Scientist: The target is a YkuS family protein from Syntrophomonadaceae, possibly just one domain of it: MNKTVAVENNLAPIKDYLLDQGCQVIDVESAQDTRVDAVVISGSSKDLLGMQDVLINAPVIDARGKTPSEVWDNIMRY

The starting design is an antibody Fv: VH: EVKLEESGGGLVQPGGSMKLSCVASGITFSKYLMSWVRQSPEKGLEWVAEIEFKSYDYATHYAASVKGRFTISRDDSKSSVYLQMNNLRPEDTGIYYCTTAYSGRGLKYYWGQGTSLTVSS VL: DIVLTQSPASLAVSLGQRATISCRASESVKKYFMNKLNWFQQRPGQPPKLLIYAASVLASGVPARFSGSGSGTDFSLNIHPMEEDDTAMYFCQQTYSDVWTFGGGTKLEIK

The two are predicted to dock like this:
Amino acid sequence: MNKTVAVENNLAPIKDYLLDQGCQVIDVESAQDTRVDAVVISGSSKDLLGMQDVLINAPVIDARGKTPSEVWDNIMRY
Amino acid sequence: EVKLEESGGGLVQPGGSMKLSCVASGITFSKYLMSWVRQSPEKGLEWVAEIEFKSYDYATHYAASVKGRFTISRDDSKSSVYLQMNNLRPEDTGIYYCTTAYSGRGLKYYWGQGTSLTVSS
Amino acid sequence: DIVLTQSPASLAVSLGQRATISCRASESVKKYFMNKLNWFQQRPGQPPKLLIYAASVLASGVPARFSGSGSGTDFSLNIHPMEEDDTAMYFCQQTYSDVWTFGGGTKLEIK
């Protein structure tokens, strides 16, 4: 199962980890034109405001305070 | 029902100090970012300061026009946010609103009724 | 700081007609595929009330005659049909940067 995950550019360790897990990784800015399985950002509480209402088909995962493996666990939780 | 109630405004001379308070009800205060926004006829609406909650290490940010003069703080046990204003200037005159925004069923964005501050000789 | 320029500053519209208010940002306010732009209504003697967020998403309890459009730097608020209760000031706000800024406001009234 290939997952496509949009990841904020400044989260290199998470990008590398997800690539190692076999994910397709794209920039968050590119997620508008591509179906993704999750969106990963490290934003402030302000950056997250209203974002899930714009993305109805993919979870938004806050990377703040999470290791790359914890982010992966959140993506795979289901 | 969410309610934000500001207090502490009034008349103050240039160079003086004033502390504003805002009490919140109807929300779990400790889980929300709190902000102050002011309004004047000359400058319209201006964001002034914000304070994050515990998960974001209570981080604070200030508008350039007030940095070094204003201090935002919060007391989660009293569901209150404060704005200490020092070295006040006439351009600080306006209505000061306590605000909060959060994601629930849609974006929620609440404003208090405001408290008036006049900085004048 | 990101400057938001609203136009017109004042607008009079007949009942039942369309009101259109413009907001232009000095730089793009689109972040994470989301336009970080809100619209507020402020009636006399009241605090602002959220109408639209993410440029086009209607806030809870706001009538469908309000709509928002635009992307990046150019945004519009539309009210159709115009009703008497819509007499108010309208403000755009960007939440893209750490310093949130507002437009200068548009006074809307019945012609």

How does it sit?

Colleague: All structures and binding effects here are computed; none of these binders has been made or tested. H: and L: mark the heavy and light chains, target residues have no prefix, and numbering runs sequentially along each chain, without an antibody scheme.

The Fv gathers around the target's short helix from Ser45 to Leu48 and the loop after it. CDR-H2 meets Ser45, Lys46 and Arg64, while CDR-H3 meets Leu49 and Gly50. CDR-L1 reaches Asp47 and a largely hydrophobic patch that includes Val28, Ile41 and Met51.

Scientist: What does H:Glu50 to Tyr do in CDR-H2?

Colleague: Computed binding goes down. The glutamate packs against Lys46 and forms a salt bridge with it, whereas the tyrosine has no reliably predicted position. Losing the charge pair is the likely cost, so we keep glutamate.

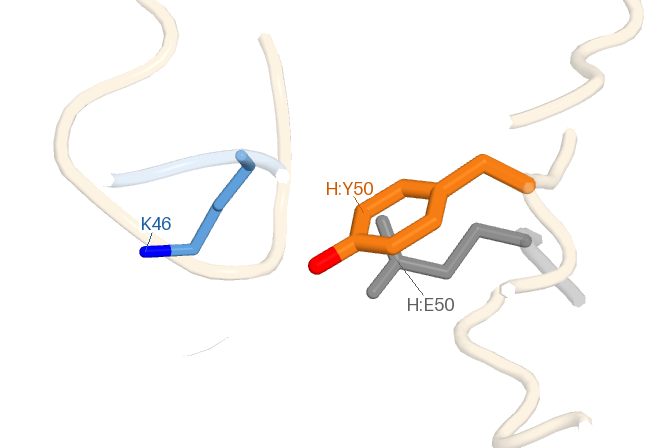
H:Glu50 to Tyr beside Lys46, with the old side chain in gray, the new in orange and the target in blue. Only one of the repeated predictions is pictured each time, with dashes for its possible hydrogen bonds; the text counts only contacts that most of the models share.

Scientist: And L:Tyr32 to Arg, in CDR-L1?

Colleague: Computed binding stays about level. Tyrosine hydrogen-bonds to Glu8 and lies against Glu8, Val28, Ile41, Asp47 and Met51. Arginine keeps that packing, forms salt bridges with both acids, and adds hydrogen bonds involving the backbone at Glu29 and Ser42. The cost of pulling charged groups out of water may cancel those gains. Tyrosine stays.

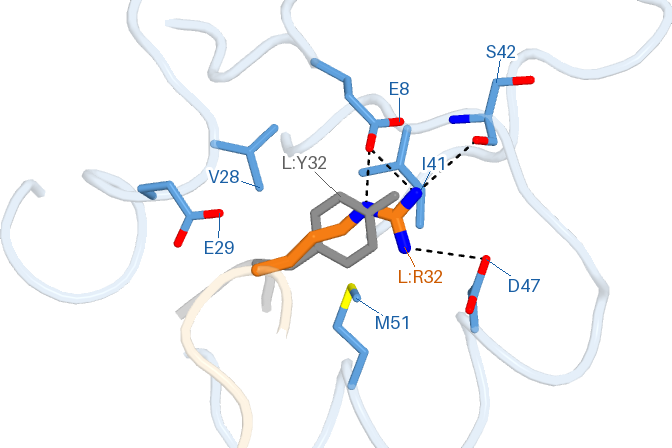
L:Tyr32 to Arg among Glu8, Val28, Ile41, Asp47 and Met51.

Scientist: What about H:Tyr102 to Asp together with L:Asp98 to Thr?

Colleague: The pair leaves computed binding much as it was. Either residue at H:102 only grazes Leu49. L:98 hydrogen-bonds to Lys46 through its own backbone, which threonine does equally well. A few neighboring contacts come and go, and neither swap is kept.

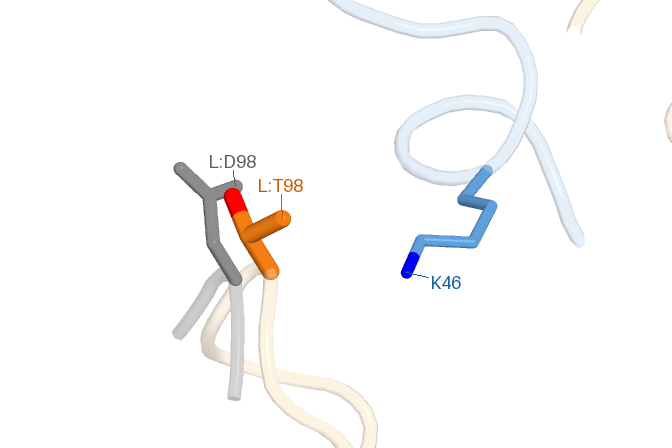
L:Asp98 to Thr beside Lys46.

Scientist: How does L:Lys30 to Tyr fare?

Colleague: Computed binding goes up, making this the best design so far. Lysine's hydrogen bond to Gln32 gives way to a ring resting against that residue. Nearby, L:Phe33 gains Ala6 and Val36 while releasing Gln32 and Val54, and L:Tyr32 stops packing against Glu8. The benefit may come from the ring itself or from the loop settling differently.

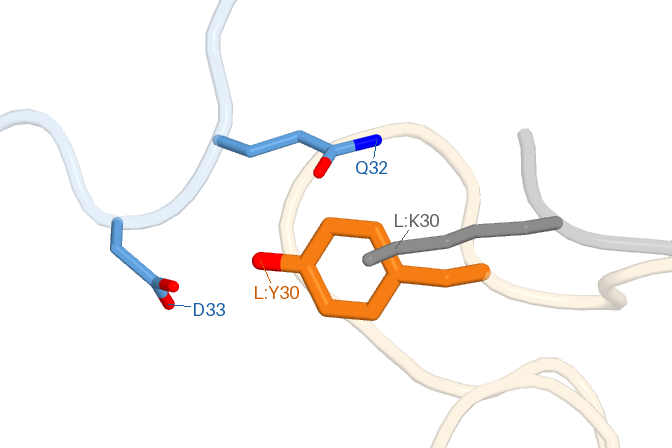
L:Lys30 to Tyr near Gln32 and Asp33.

Scientist: On that design, what about L:Tyr32 to His with the framework swap L:Tyr53 to Gln?

Colleague: Down goes computed binding, so both tyrosines stay. Histidine touches only Asp47 and Met51, giving up Val28, Glu29, Ile41 and the hydrogen bond to Glu8. Glutamine still bonds to Asp53 but no longer covers Gly50. Both swaps shrink the contact surface, and either could be responsible.

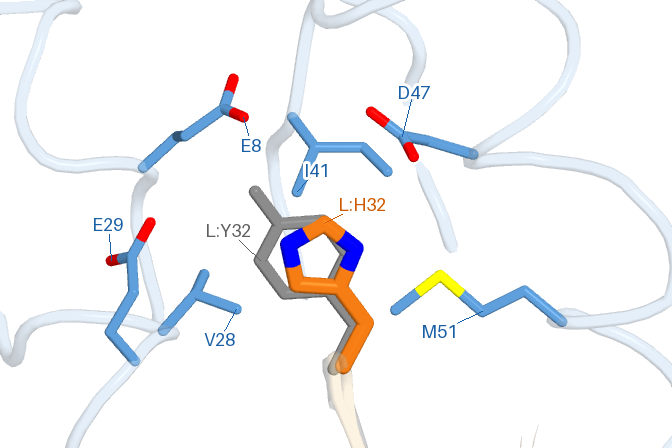
L:Tyr32 to His with Glu8, Val28, Glu29, Ile41, Asp47 and Met51.

Scientist: And H:Tyr102 to His alone?

Colleague: There is no real change in computed binding, and it isn't kept. Like tyrosine, histidine just brushes Leu49, so this CDR-H3 side chain seems to contribute little.

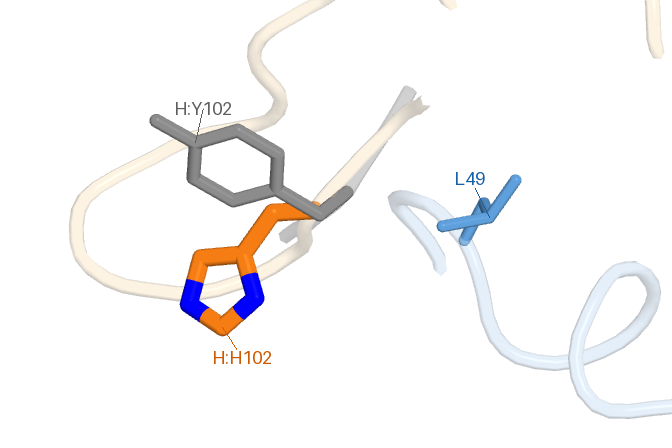
H:Tyr102 to His near Leu49.

Scientist: What happens with H:Tyr56 to Arg plus L:Tyr32 to Leu?

Colleague: They lower computed binding and are both dropped. H:Tyr56 lies against Ser44, Ser45 and Arg64 and hydrogen-bonds to Asp62. Arginine makes a salt bridge with Asp62 and bonds to the Gly43 backbone, but loses Ser44 and brings positive charge close to Arg64. Leucine at L:32 loses Glu8, Glu29 and Ile41. Repulsion and lost reach are both plausible causes.

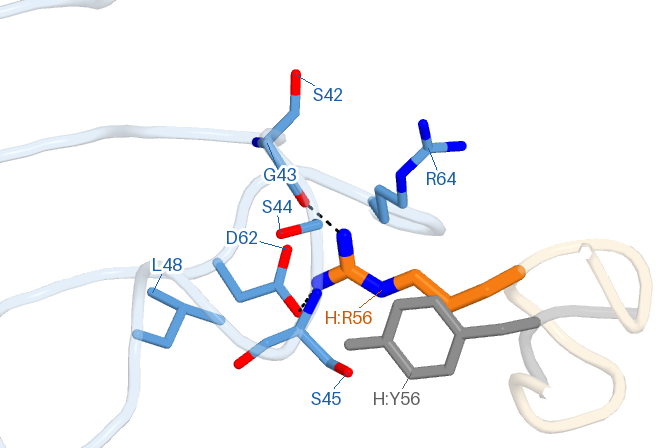
H:Tyr56 to Arg with Gly43, Ser44, Ser45, Asp62 and Arg64.

Scientist: What about H:Ala101 to Leu, in CDR-H3?

Colleague: Computed binding holds steady, so alanine remains. Both side chains touch Leu49. With leucine there, H:Ser103 gains contact with Leu49 while L:Trp100 loses it, so the extra bulk seems only to redistribute the packing.

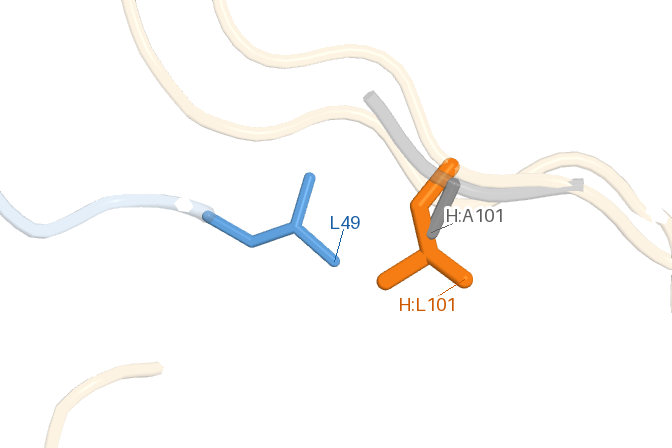
H:Ala101 to Leu beside Leu49.

Scientist: And H:Ala101 to Glu?

Colleague: That brings computed binding down, and it is dropped. Glutamate still touches Leu49 but forms no salt bridge. Since leucine is tolerated, the trouble is probably an unpaired charge against a hydrophobic side chain, more than size.

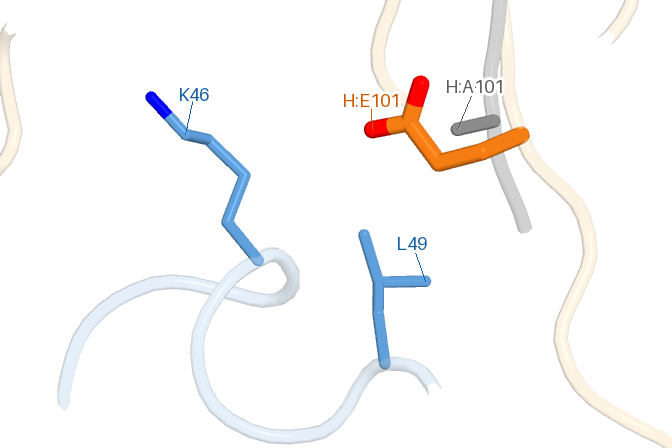
H:Ala101 to Glu with Lys46 and Leu49.

Scientist: What does H:Gly104 to Ser do?

Colleague: It makes little difference to computed binding. Neither residue has a lasting contact with the target, and glycine stays.

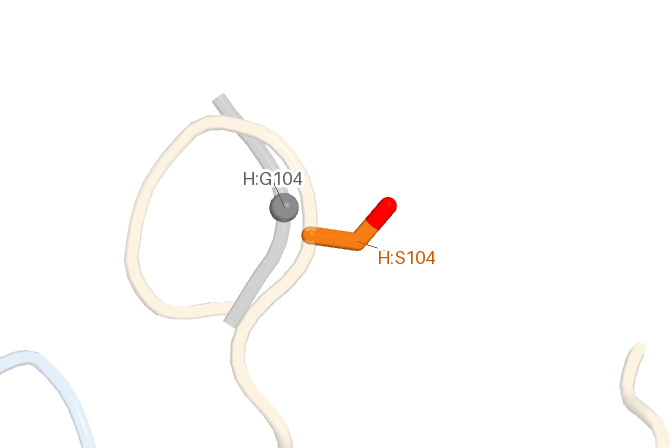
H:Gly104 to Ser, with no target residue close enough to be drawn.

Scientist: How about L:Tyr53 to Trp?

Colleague: Computed binding is essentially unchanged. Tryptophan still covers Gly50 and Asp53 and extends to Val54, but loses tyrosine's hydrogen bond to Asp53, which gains one from the H:Gly106 backbone. It looks like an even trade, and tyrosine is retained.

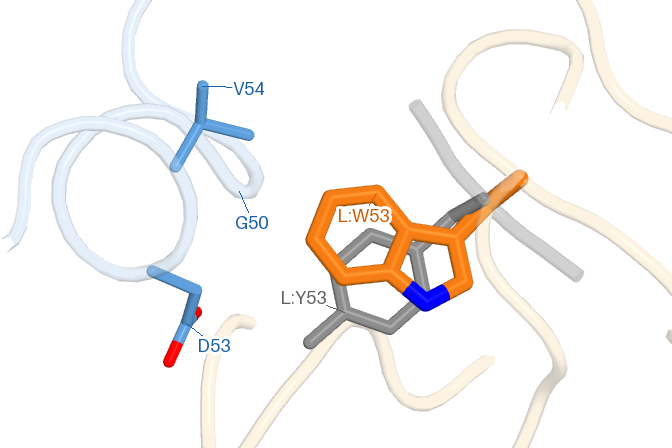
L:Tyr53 to Trp with Gly50, Asp53 and Val54.

Scientist: And L:Tyr30 to Phe with L:Tyr53 to Glu?

Colleague: Computed binding falls, and neither is kept. Phenylalanine fails to hold tyrosine's contact with Gln32. Glutamate loses Gly50 and the hydrogen bond to Asp53, and puts its negative charge beside that acid. L:Tyr32 also loses its bond to Glu8. Repulsion is a natural suspect, but the two swaps can't be separated.

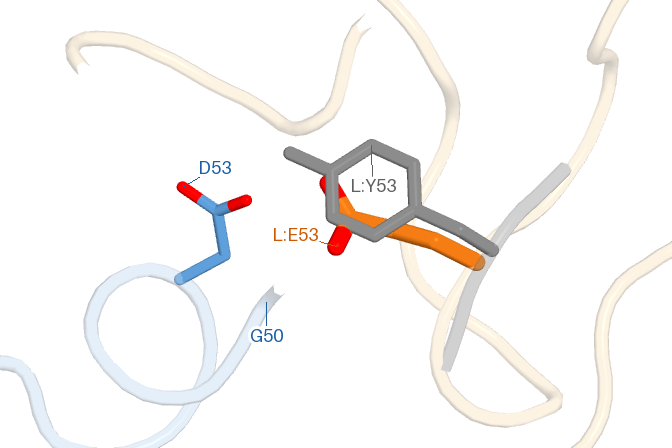
L:Tyr53 to Glu with Gly50 and Asp53.

Scientist: What about L:Lys36 to Arg, in CDR-L1?

Colleague: Computed binding rises, and this becomes the best design so far. Arginine keeps lysine's hydrogen bond to the Asp47 backbone and also packs against that residue. Its broad, flat guanidinium group probably fits more snugly while preserving the charge.

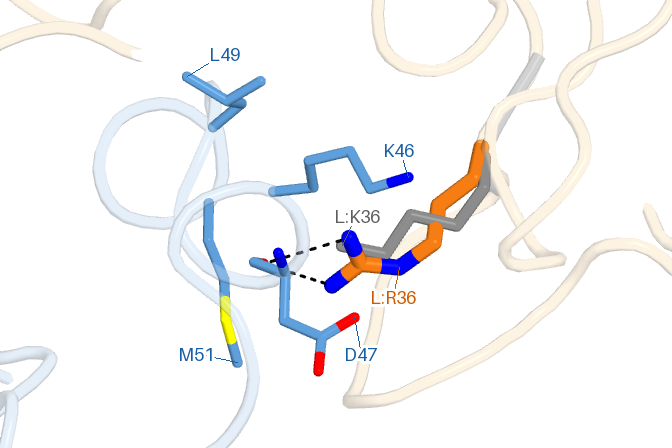
L:Lys36 to Arg with Lys46, Asp47, Leu49 and Met51.

Scientist: From there, what do L:Met34 to Val and L:Tyr96 to Arg do together?

Colleague: Computed binding goes up, and both join the best design so far. Valine keeps methionine's contacts with Met51 and Val54 but leaves Gly50. In CDR-L3, neither residue at L:96 steadily touches the target. Elsewhere, H:Ala101 picks up packing against Leu49 and L:Tyr32 against Glu8, while H:Leu107 loses its backbone bond to Asp53. These contacts don't clearly explain the gain, and neither swap can take the credit alone.

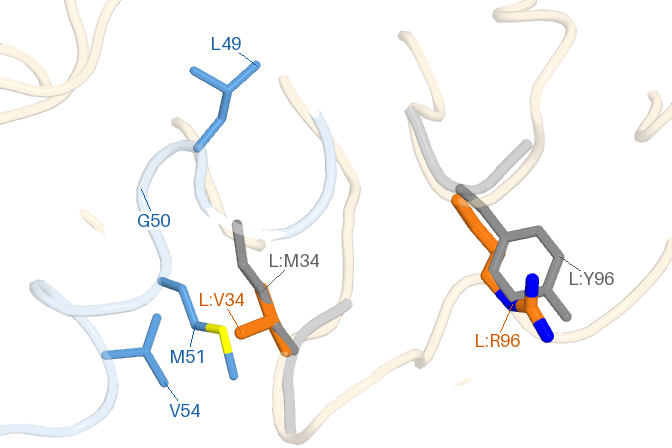
L:Met34 to Val and L:Tyr96 to Arg, with Leu49, Gly50, Met51 and Val54.

Scientist: And L:Phe33 to Lys?

Colleague: Computed binding drops sharply, so phenylalanine stays. Its ring nestles among Ala6, Val28, Ala31, Val36, Val39 and Leu55. Lysine hydrogen-bonds to the backbone of Ala31, Gln32 and Thr34 but abandons Ala6 and all three valines. Those bonds apparently cannot repay the loss of hydrophobic burial.

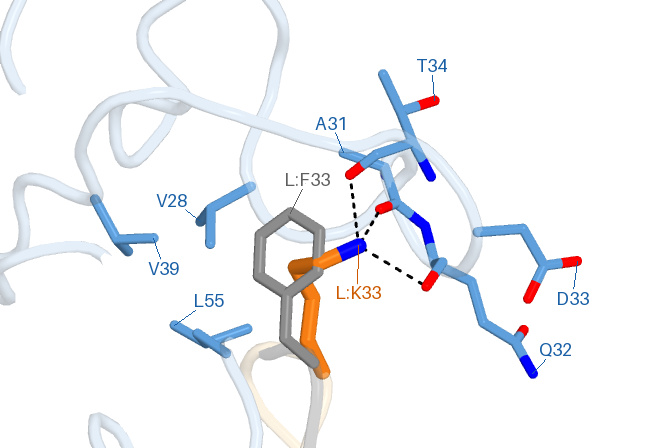
L:Phe33 to Lys with Val28, Ala31, Gln32, Thr34, Val39 and Leu55.

Scientist: Which design is best overall?

Colleague: The one with L:Lys30 to Tyr, L:Met34 to Val, L:Lys36 to Arg and L:Tyr96 to Arg. Its computed binding is far above the starting design's, and its interface is confidently predicted. Its sequence is: VH: EVKLEESGGGLVQPGGSMKLSCVASGITFSKYLMSWVRQSPEKGLEWVAEIEFKSYDYATHYAASVKGRFTISRDDSKSSVYLQMNNLRPEDTGIYYCTTAYSGRGLKYYWGQGTSLTVSS VL: DIVLTQSPASLAVSLGQRATISCRASESVYKYFVNRLNWFQQRPGQPPKLLIYAASVLASGVPARFSGSGSGTDFSLNIHPMEEDDTAMYFCQQTRSDVWTFGGGTKLEIK

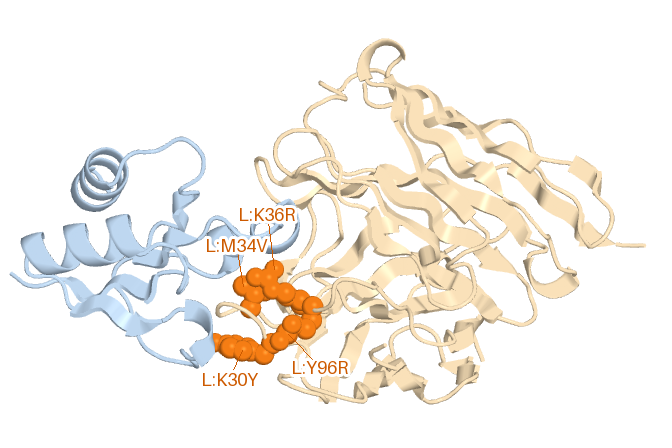
The final complex, with the target in pale blue, the binder in pale orange and side chains that differ from the start as orange spheres.

Scientist: So what does this target want from a binder?

Colleague: The predictions favor L:Phe33 in the hydrophobic patch and an acid at H:50 to pair with Lys46. They favor tyrosine at L:30 against Gln32 and arginine at L:36 against Asp47. L:32 seems to need a long side chain with a polar tip, tyrosine or arginine, that reaches both Ile41 and Glu8. A large aromatic suits L:53 over Gly50 and Asp53, and a nonpolar residue suits H:101 beside Leu49. Valine at L:34 and arginine at L:96 are supported only as a pair, while H:102 and H:104 look tolerant.

The predictions argue against charge at the hydrophobic contacts made by L:33 and H:101. Less certainly, because those swaps come in pairs, they discourage shortening L:32 or placing like charges beside Arg64 or Asp53.